Researcher: The target is the copper export regulator of Piscirickettsia salmonis: MAIRFYEKKGLLPKARRAANGYRYYHADVLKQLSLINNAKKAGFSLAEVRELIDLSQAKEKTASAVKKQLAEKITEVKEKITALMAVERSLTHLNATCSGQMPASVCPIIQKLSSNKKAEDG

The starting binder is a nanobody: QVQLQESGGGLVQAGGSLRLSCAASGRTSSIYWIAWFRQTPGKEREFVAAIIWREDVLLYADSVKGRLTISRGNAKNTVSLQMNVLKPDDTAVYYCAAFTDIGLTGESYWGQGTQVTVSS

Computed backbone of the complex, before any changes:
């Protein structure tokens, strides 16, 4: 992910310029980058990431707010894991319905994927 | 699958300079950033400086305050740490480390370290 993007969004302090054209940051930026990267991978929005950064810098002076936000995200991630496991099992079952010894046009995988279903799965 | 080899350590008088080098080999395309750490006996390993390979970004700890400079080395897949105005407090084993990502995911690879000793 581009560090310049995070700087422009105010998630990182402004860099100093080195003589060779490199951008220079204090080492504390590594902590901010780690927080941003981990939170993004965990499904936090950019607004939620900004809130976490503000809390990590002790602007609110309370760890309970950090714990609450984290607990809510843990619940969301657990729900996503459960949903993905269900998808994995469905795909595994679907894959088992086709021996691979038939024309693709009549394969149960193709038949199921071609079914006209509304976005009932979300 | 990344191997790191440090070099350039040694004994130097206070006020002197050293240039450390770190050569990476193996699956070097997986490296996202490379850092120098140092450790003195009885203390925890301390971050010194890093270069984020893919972003051309440099990071420095407060403790080095412009005396140490990280840069790409002259040879391919190398990183240098120029150390100037050395103090006895800079005495430590210096480790080069390579990381495939930032944060909780990713792998880290470490060199065996090179000793830097600064005498008064």

Where does it sit?

Modeller: Across the target's helices and an adjoining strand. Structures and outcomes here are all computed predictions, not measurements. Numbering runs sequentially along each chain, without an antibody scheme.

Binder Asp56 and Leu58 in CDR2, with framework Tyr60, form backbone hydrogen bonds to target Arg23, Tyr25 and Ala27. Binder Leu59 rests against target Tyr25, Val29 and Leu30. In CDR3, Ile102 meets the helix carrying target Leu33, and Asp101 forms a salt bridge with target Lys41.

Researcher: The first round edits the binder's Val57 to Met and Leu104 to His. What happens?

Modeller: It ranks far lower than the start, which remains the parent, or best design so far. Val57 lay against target Ile3 and Tyr25, and Leu104 against target Asn38. The variant has no reliable placement, so contacts cannot explain the drop.

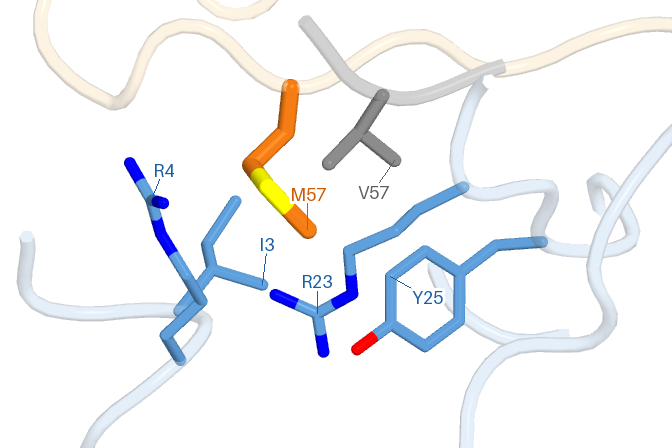
Val57 to Met near target Ile3 and Tyr25, with the old side chain gray, the new one orange and target residues blue. In every panel, a dashed line is a polar contact in that particular model; the description keeps to bonds found in a majority of the models.

Researcher: What about Ile102 to Val, Gly103 to Arg and Leu104 to Ile?

Modeller: Predicted binding is weaker, and the pose is uncertain. In the parent, this loop follows target Leu33, Ser34, Asn37 and Asn38. Valine may offer too little packing there, or arginine may sit poorly near positively charged target Lys41.

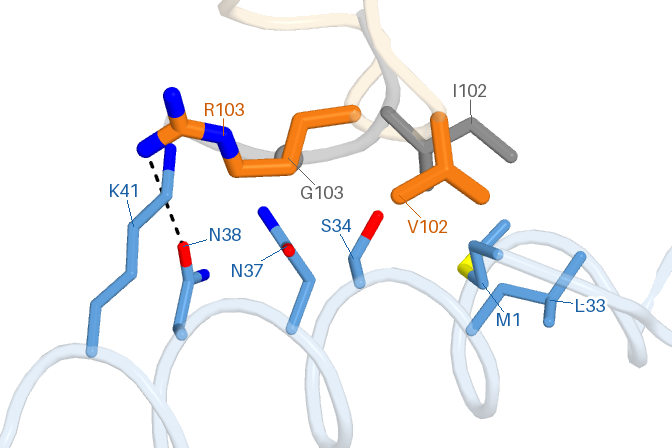
Ile102 to Val and Gly103 to Arg near target Leu33, Ser34, Asn37 and Lys41.

Researcher: Tyr32 to Leu, Leu59 to Asp and Leu104 to Ile?

Modeller: That ranks far worse, with no dependable pose. Tyr32 only grazed the target, but Leu59 covered target Tyr25, Val29 and Leu30. Burying a charge on that hydrophobic patch is a plausible cost.

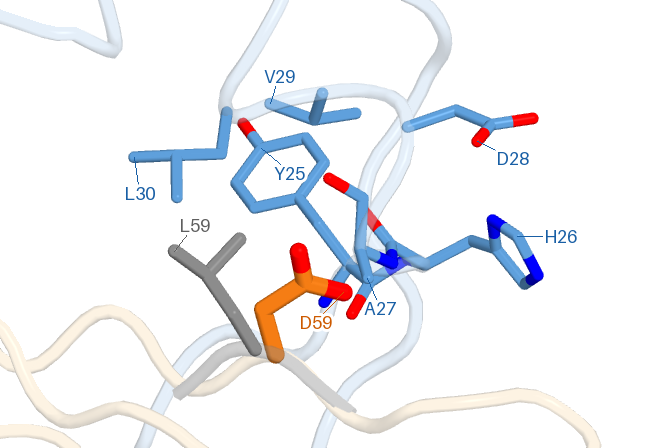
Leu59 to Asp, overlaid on the parent's pose, near target Tyr25, Val29 and Leu30.

Researcher: How do Asp56 to Pro and Gly103 to Asp fare?

Modeller: The pair ranks higher and is carried forward. Pro56 keeps the contact with target Tyr22 and the backbone bond to target Arg23, and may stiffen the loop. Where glycine hardly reached the helix, Asp103 meets target Leu33, Ser34 and Asn37, hydrogen bonding to the serine. Either edit could be responsible.

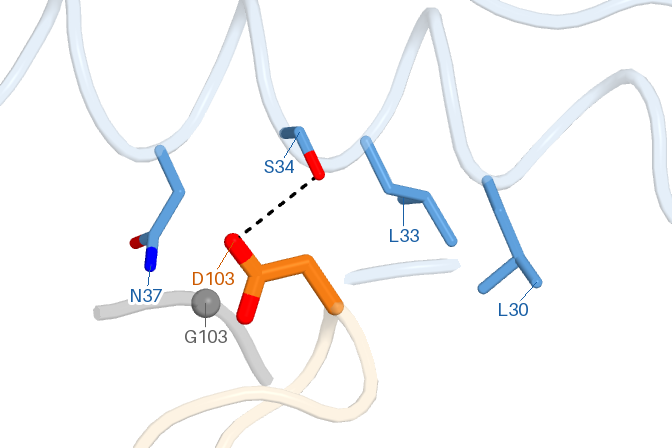
Gly103 to Asp near target Leu33, Ser34 and Asn37, with the old binder overlaid on the new pose.

Researcher: Next, Pro56 to Ile, Leu58 to Ile and Leu59 to Gly?

Modeller: This is expected to be a much weaker binder, and it cannot be placed with confidence. Leu58 paired with the backbone of target Arg23 and Tyr25. Glycine next door removes the side chain covering target Tyr25 and Leu30, and might also loosen that pairing.

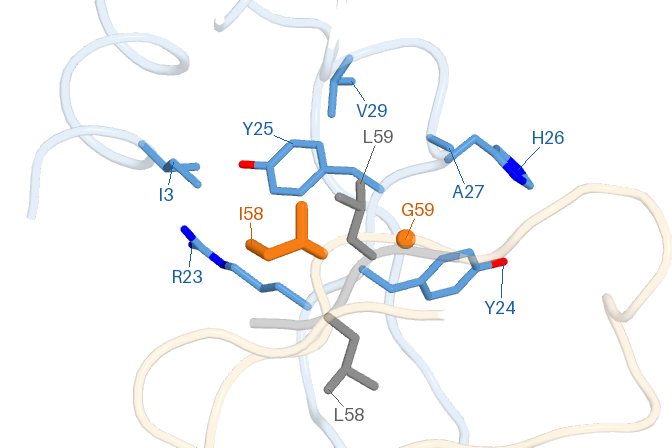
Leu58 to Ile and Leu59 to Gly, overlaid on the parent's pose, near target Arg23, Tyr24 and Tyr25.

Researcher: And Tyr32 to Phe, Ile52 to Ser and Val57 to Thr?

Modeller: Predicted binding is stronger, making this the parent. Contacts rearrange around target Ile3: Ser52 lets go of it, while Phe32 and Thr57 now lie against it, the threonine still touching target Tyr25. Binder Glu55 gains hydrogen bonds to the backbone of target Ile3 and Arg4. The smaller serine may make room for this, but no edit is isolated.

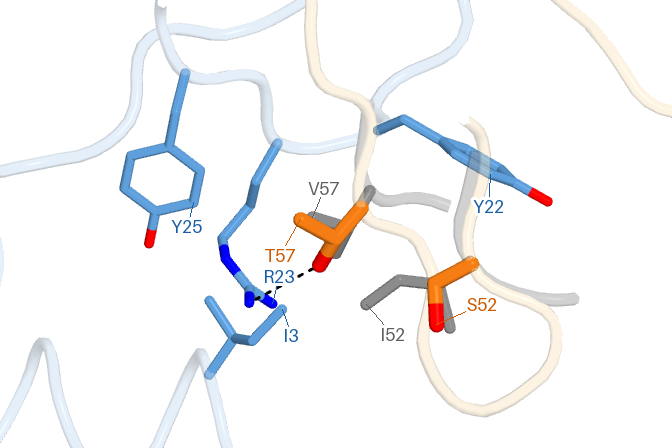
Val57 to Thr and Ile52 to Ser near target Ile3 and Tyr25.

Researcher: What comes of Leu58 to His, Ile102 to Leu and Asp103 to Arg?

Modeller: They are computed to be highly unfavorable, leaving the pose unresolved. Leu58 lay on target Tyr22 and Tyr24, Ile102 nestled among target Ile3, Tyr6, Leu33 and Asn37, and Asp103 bonded to target Ser34. Altered polarity, shape or charge could each matter.

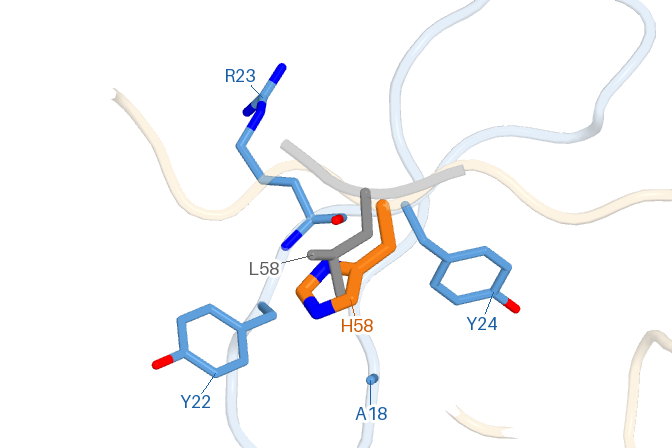
Leu58 to His near target Tyr22 and Tyr24.

Researcher: Phe32 to Gln, Asp101 to Thr and Ile102 to Val?

Modeller: The variant ranks far lower and has no trustworthy pose. It removes the charge that paired with target Lys41 and reduces the hydrophobic surface offered to target Ile3, either of which might contribute.

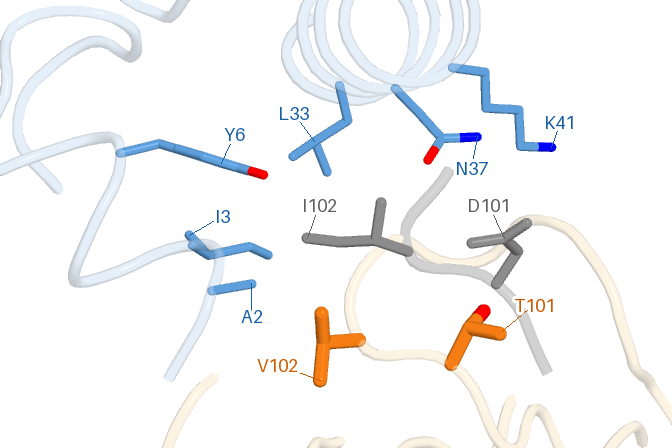
Ile102 to Val and Asp101 to Thr near target Ile3, Tyr6, Leu33 and Lys41.

Researcher: How about Glu55 to Ser, Leu58 to Asp and Leu104 to Phe?

Modeller: Predicted binding is far weaker, with the placement in doubt. Glu55 hydrogen bonded to the target backbone from Met1 through Arg4, probably beyond serine's reach. Aspartate also seems a poor substitute for leucine against target Tyr22 and Tyr24.

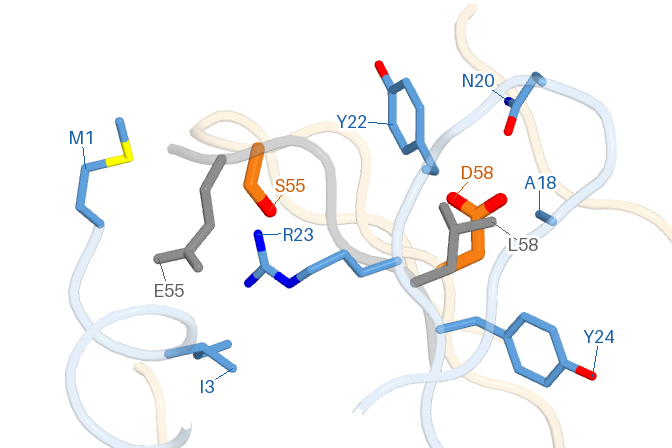
Glu55 to Ser and Leu58 to Asp, overlaid on the parent's pose, near target Met1, Ile3, Tyr22 and Tyr24.

Researcher: Phe32 to Tyr, Asp103 to Gly and Leu104 to Met?

Modeller: It ranks about the same, and the parent stays. Tyr32 and Gly103 only skim the target, while Met104 takes over leucine's contact with target Leu30. Binder Asp101 loses its salt bridge, so neither that bridge nor Asp103 appears essential. New contacts, including binder Phe47 on target Leu30, may compensate.

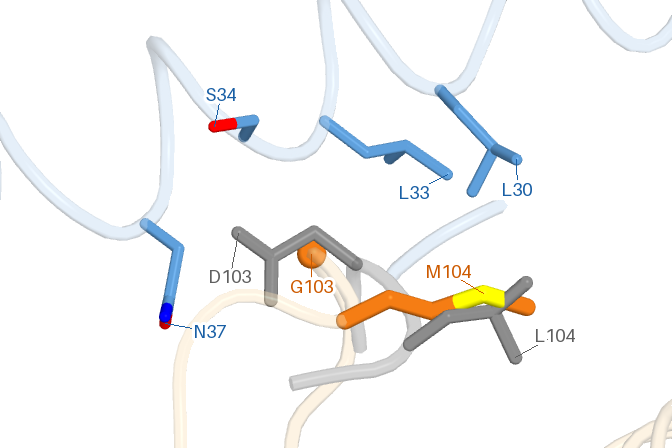
Asp103 to Gly and Leu104 to Met near target Leu30, Leu33 and Ser34.

Researcher: What if Phe32 to Tyr comes with Asp103 to Glu and Leu104 to Ile?

Modeller: That combination ranks far worse. Tyr32 again only brushes target Ile3, and Ile104 still touches target Leu30. Glu103 leaves target Leu33 and Ser34 for a hydrogen bond to target Asn37 and a salt bridge with target Lys41. These reasonable-looking contacts do not explain so large a drop.

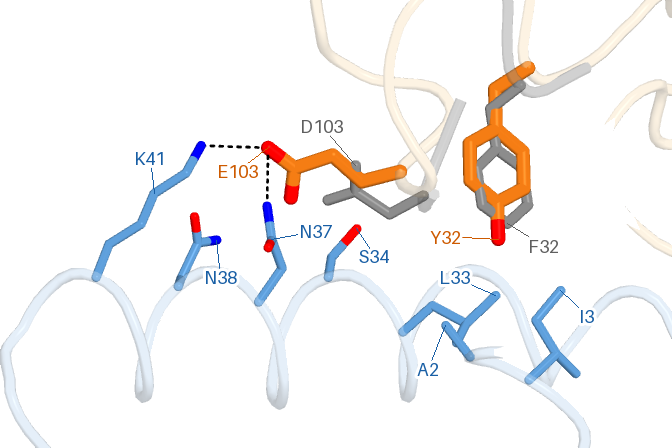
Asp103 to Glu and Phe32 to Tyr near target Ile3, Ser34, Asn37 and Lys41.

Researcher: Leu58 to Phe, Asp101 to Gly and Asp103 to Asn?

Modeller: This round ranks lower. Phe58 preserves the strand pairing and adds target Ala18, and Asn103 keeps aspartate's contacts. Gly101 gives up target Lys41, but losing that bridge was tolerated earlier, so added loop flexibility or the other edits may contribute.

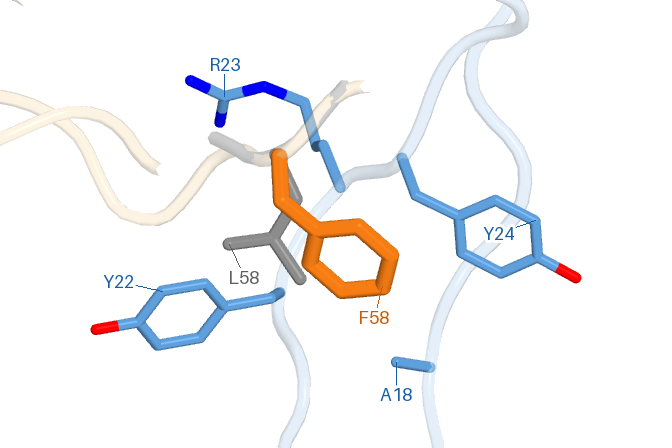
Leu58 to Phe near target Ala18, Tyr22 and Tyr24.

Researcher: What do Thr57 to Tyr, Leu59 to Ile and Glu107 to Ser do?

Modeller: The result is expected to be a stronger binder and becomes the parent. Tyr57 retains target Ile3 and Tyr25, extends to target Arg4, Ala15 and Arg23, and hydrogen bonds to target Glu7. A broad ring with a polar tip seems suited to that mixed surface, though the edits are not separated. Ile59 adds target Val29 to its patch, while position 107 makes no lasting contact before or after.

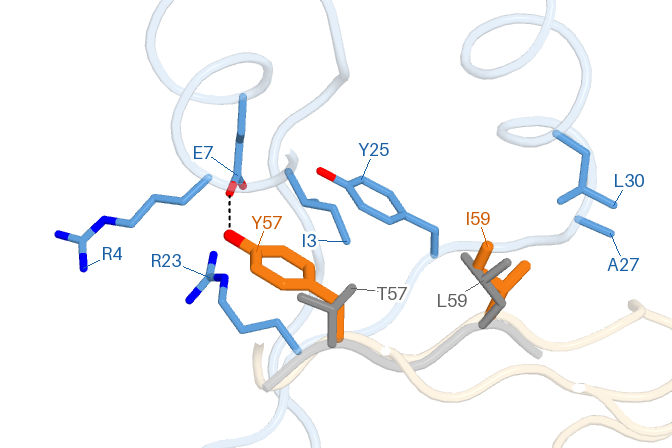
Thr57 to Tyr and Leu59 to Ile near target Arg4, Glu7, Tyr25 and Leu30.

Researcher: Ser52 to Asp, Leu58 to Phe and Leu104 to Ile?

Modeller: Predicted binding is much weaker. The edited positions keep their contacts, so the cause is unclear. Binder Glu55 does lose its packing against target Met1 and its bond to target Ile3, perhaps because Asp52 brings a like charge nearby.

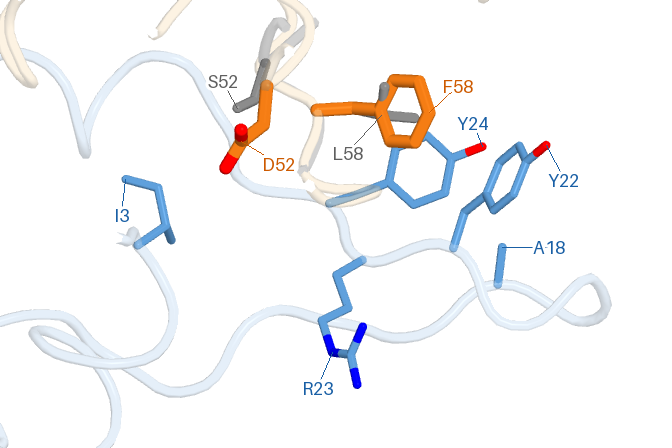
Leu58 to Phe and Ser52 to Asp near target Ile3, Tyr22 and Tyr24.

Researcher: And Ile51 to Asp, Glu55 to Tyr and Ile102 to Leu?

Modeller: Those are computed to be unfavorable. Asp51 loses isoleucine's contact with target Tyr22, and Leu102 trades target Ile3 for Ile36. Tyr55 touches target Met1 but loses glutamate's backbone bonds. A carboxylate suits the exposed amides at a helix's start, so that loss may matter.

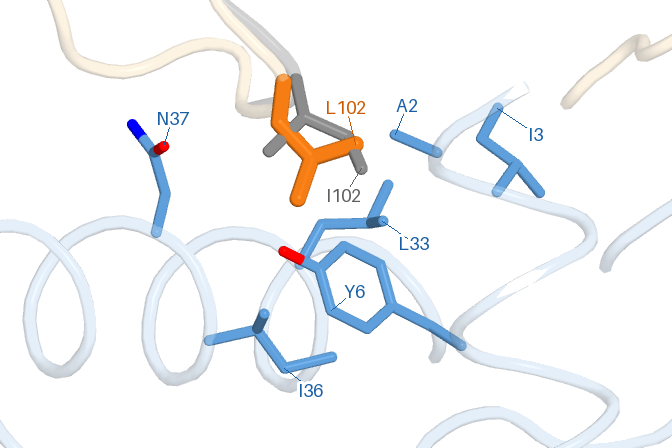
Ile102 to Leu near target Ile3, Tyr6, Leu33 and Ile36.

Researcher: Pro56 to Arg, Tyr57 to Val and Ile59 to Leu?

Modeller: The design ranks worse. Arg56 keeps proline's contacts, but Val57 reaches only target Ile3 and Tyr25, and Leu59 loses target Val29. This fits a contribution from Tyr57, Ile59 or both.

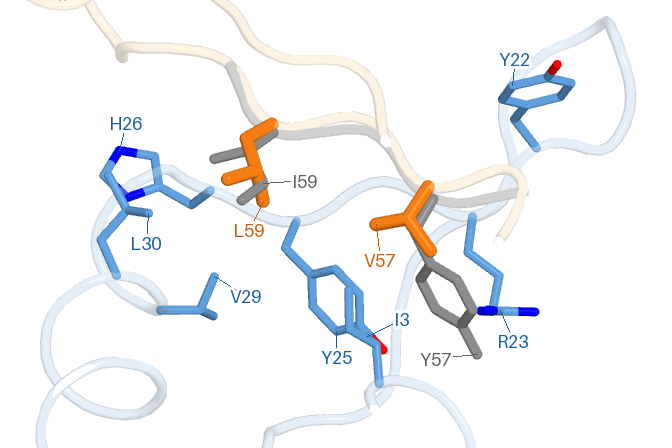
Tyr57 to Val and Ile59 to Leu near target Ile3, Tyr25 and Val29.

Researcher: What about Ser52 to Tyr, Pro56 to Val and Ile102 to Met?

Modeller: It ranks lower. Tyr52 gains contact with target Ile3 while binder Phe32 loses it. Val56 lacks the backbone bond to target Arg23, and Met102 leaves target Tyr6 and Leu33 while picking up target Ala2. The losses may outweigh the gains.

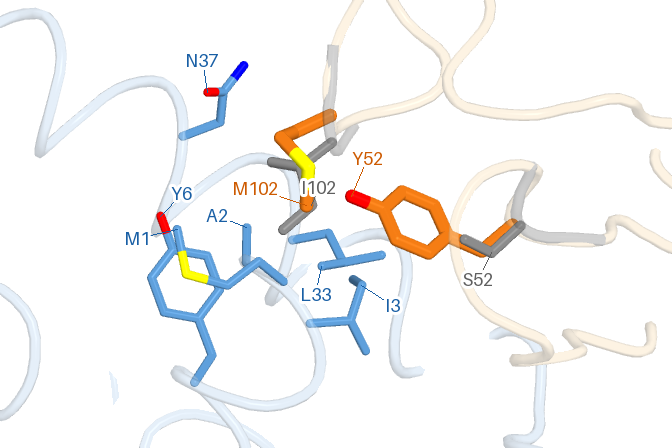
Ile102 to Met and Ser52 to Tyr near target Ala2, Ile3, Tyr6 and Leu33.

Researcher: Which design is best overall?

Modeller: The current parent, which ranks far higher than the start: QVQLQESGGGLVQAGGSLRLSCAASGRTSSIFWIAWFRQTPGKEREFVAAISWREPYLIYADSVKGRLTISRGNAKNTVSLQMNVLKPDDTAVYYCAAFTDIDLTGSSYWGQGTQVTVSS

Its net edits are Tyr32 to Phe, Ile52 to Ser, Asp56 to Pro, Val57 to Tyr, Leu59 to Ile, Gly103 to Asp and Glu107 to Ser.

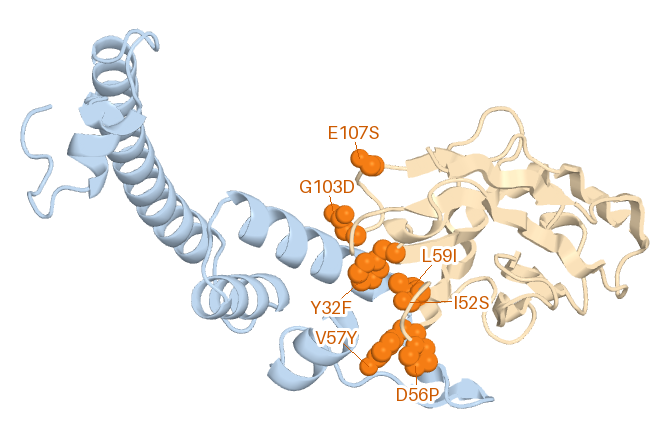
The final complex, with the target pale blue, the binder pale orange and side chains that differ from the start as orange spheres.

Researcher: What does this target want from a binder?

Modeller: The predictions favor backbone pairing from binder positions 56, 58 and 60 along the target's strand. Around it, they favor proline at 56, tyrosine at 57 reaching target Glu7, leucine at 58 against target Tyr22 and Tyr24, and a branched hydrophobic residue at 59.

At the target's N-terminus, they favor binder Glu55 bonding to the backbone, with Phe32 and a small, neutral residue at 52 nearby. In CDR3, they favor Ile102 between target Ile3, Tyr6 and Leu33. Binder Asp101 and Asp103 supply polar contacts that appear more negotiable.

They disfavor aspartate or glycine at 59, arginine or glutamate at 103, isoleucine at 104, and replacing Glu55, Leu58 or Ile102. Every variant with one of those edits ranks lower, but each carries other edits too, so the individual effects remain inferences.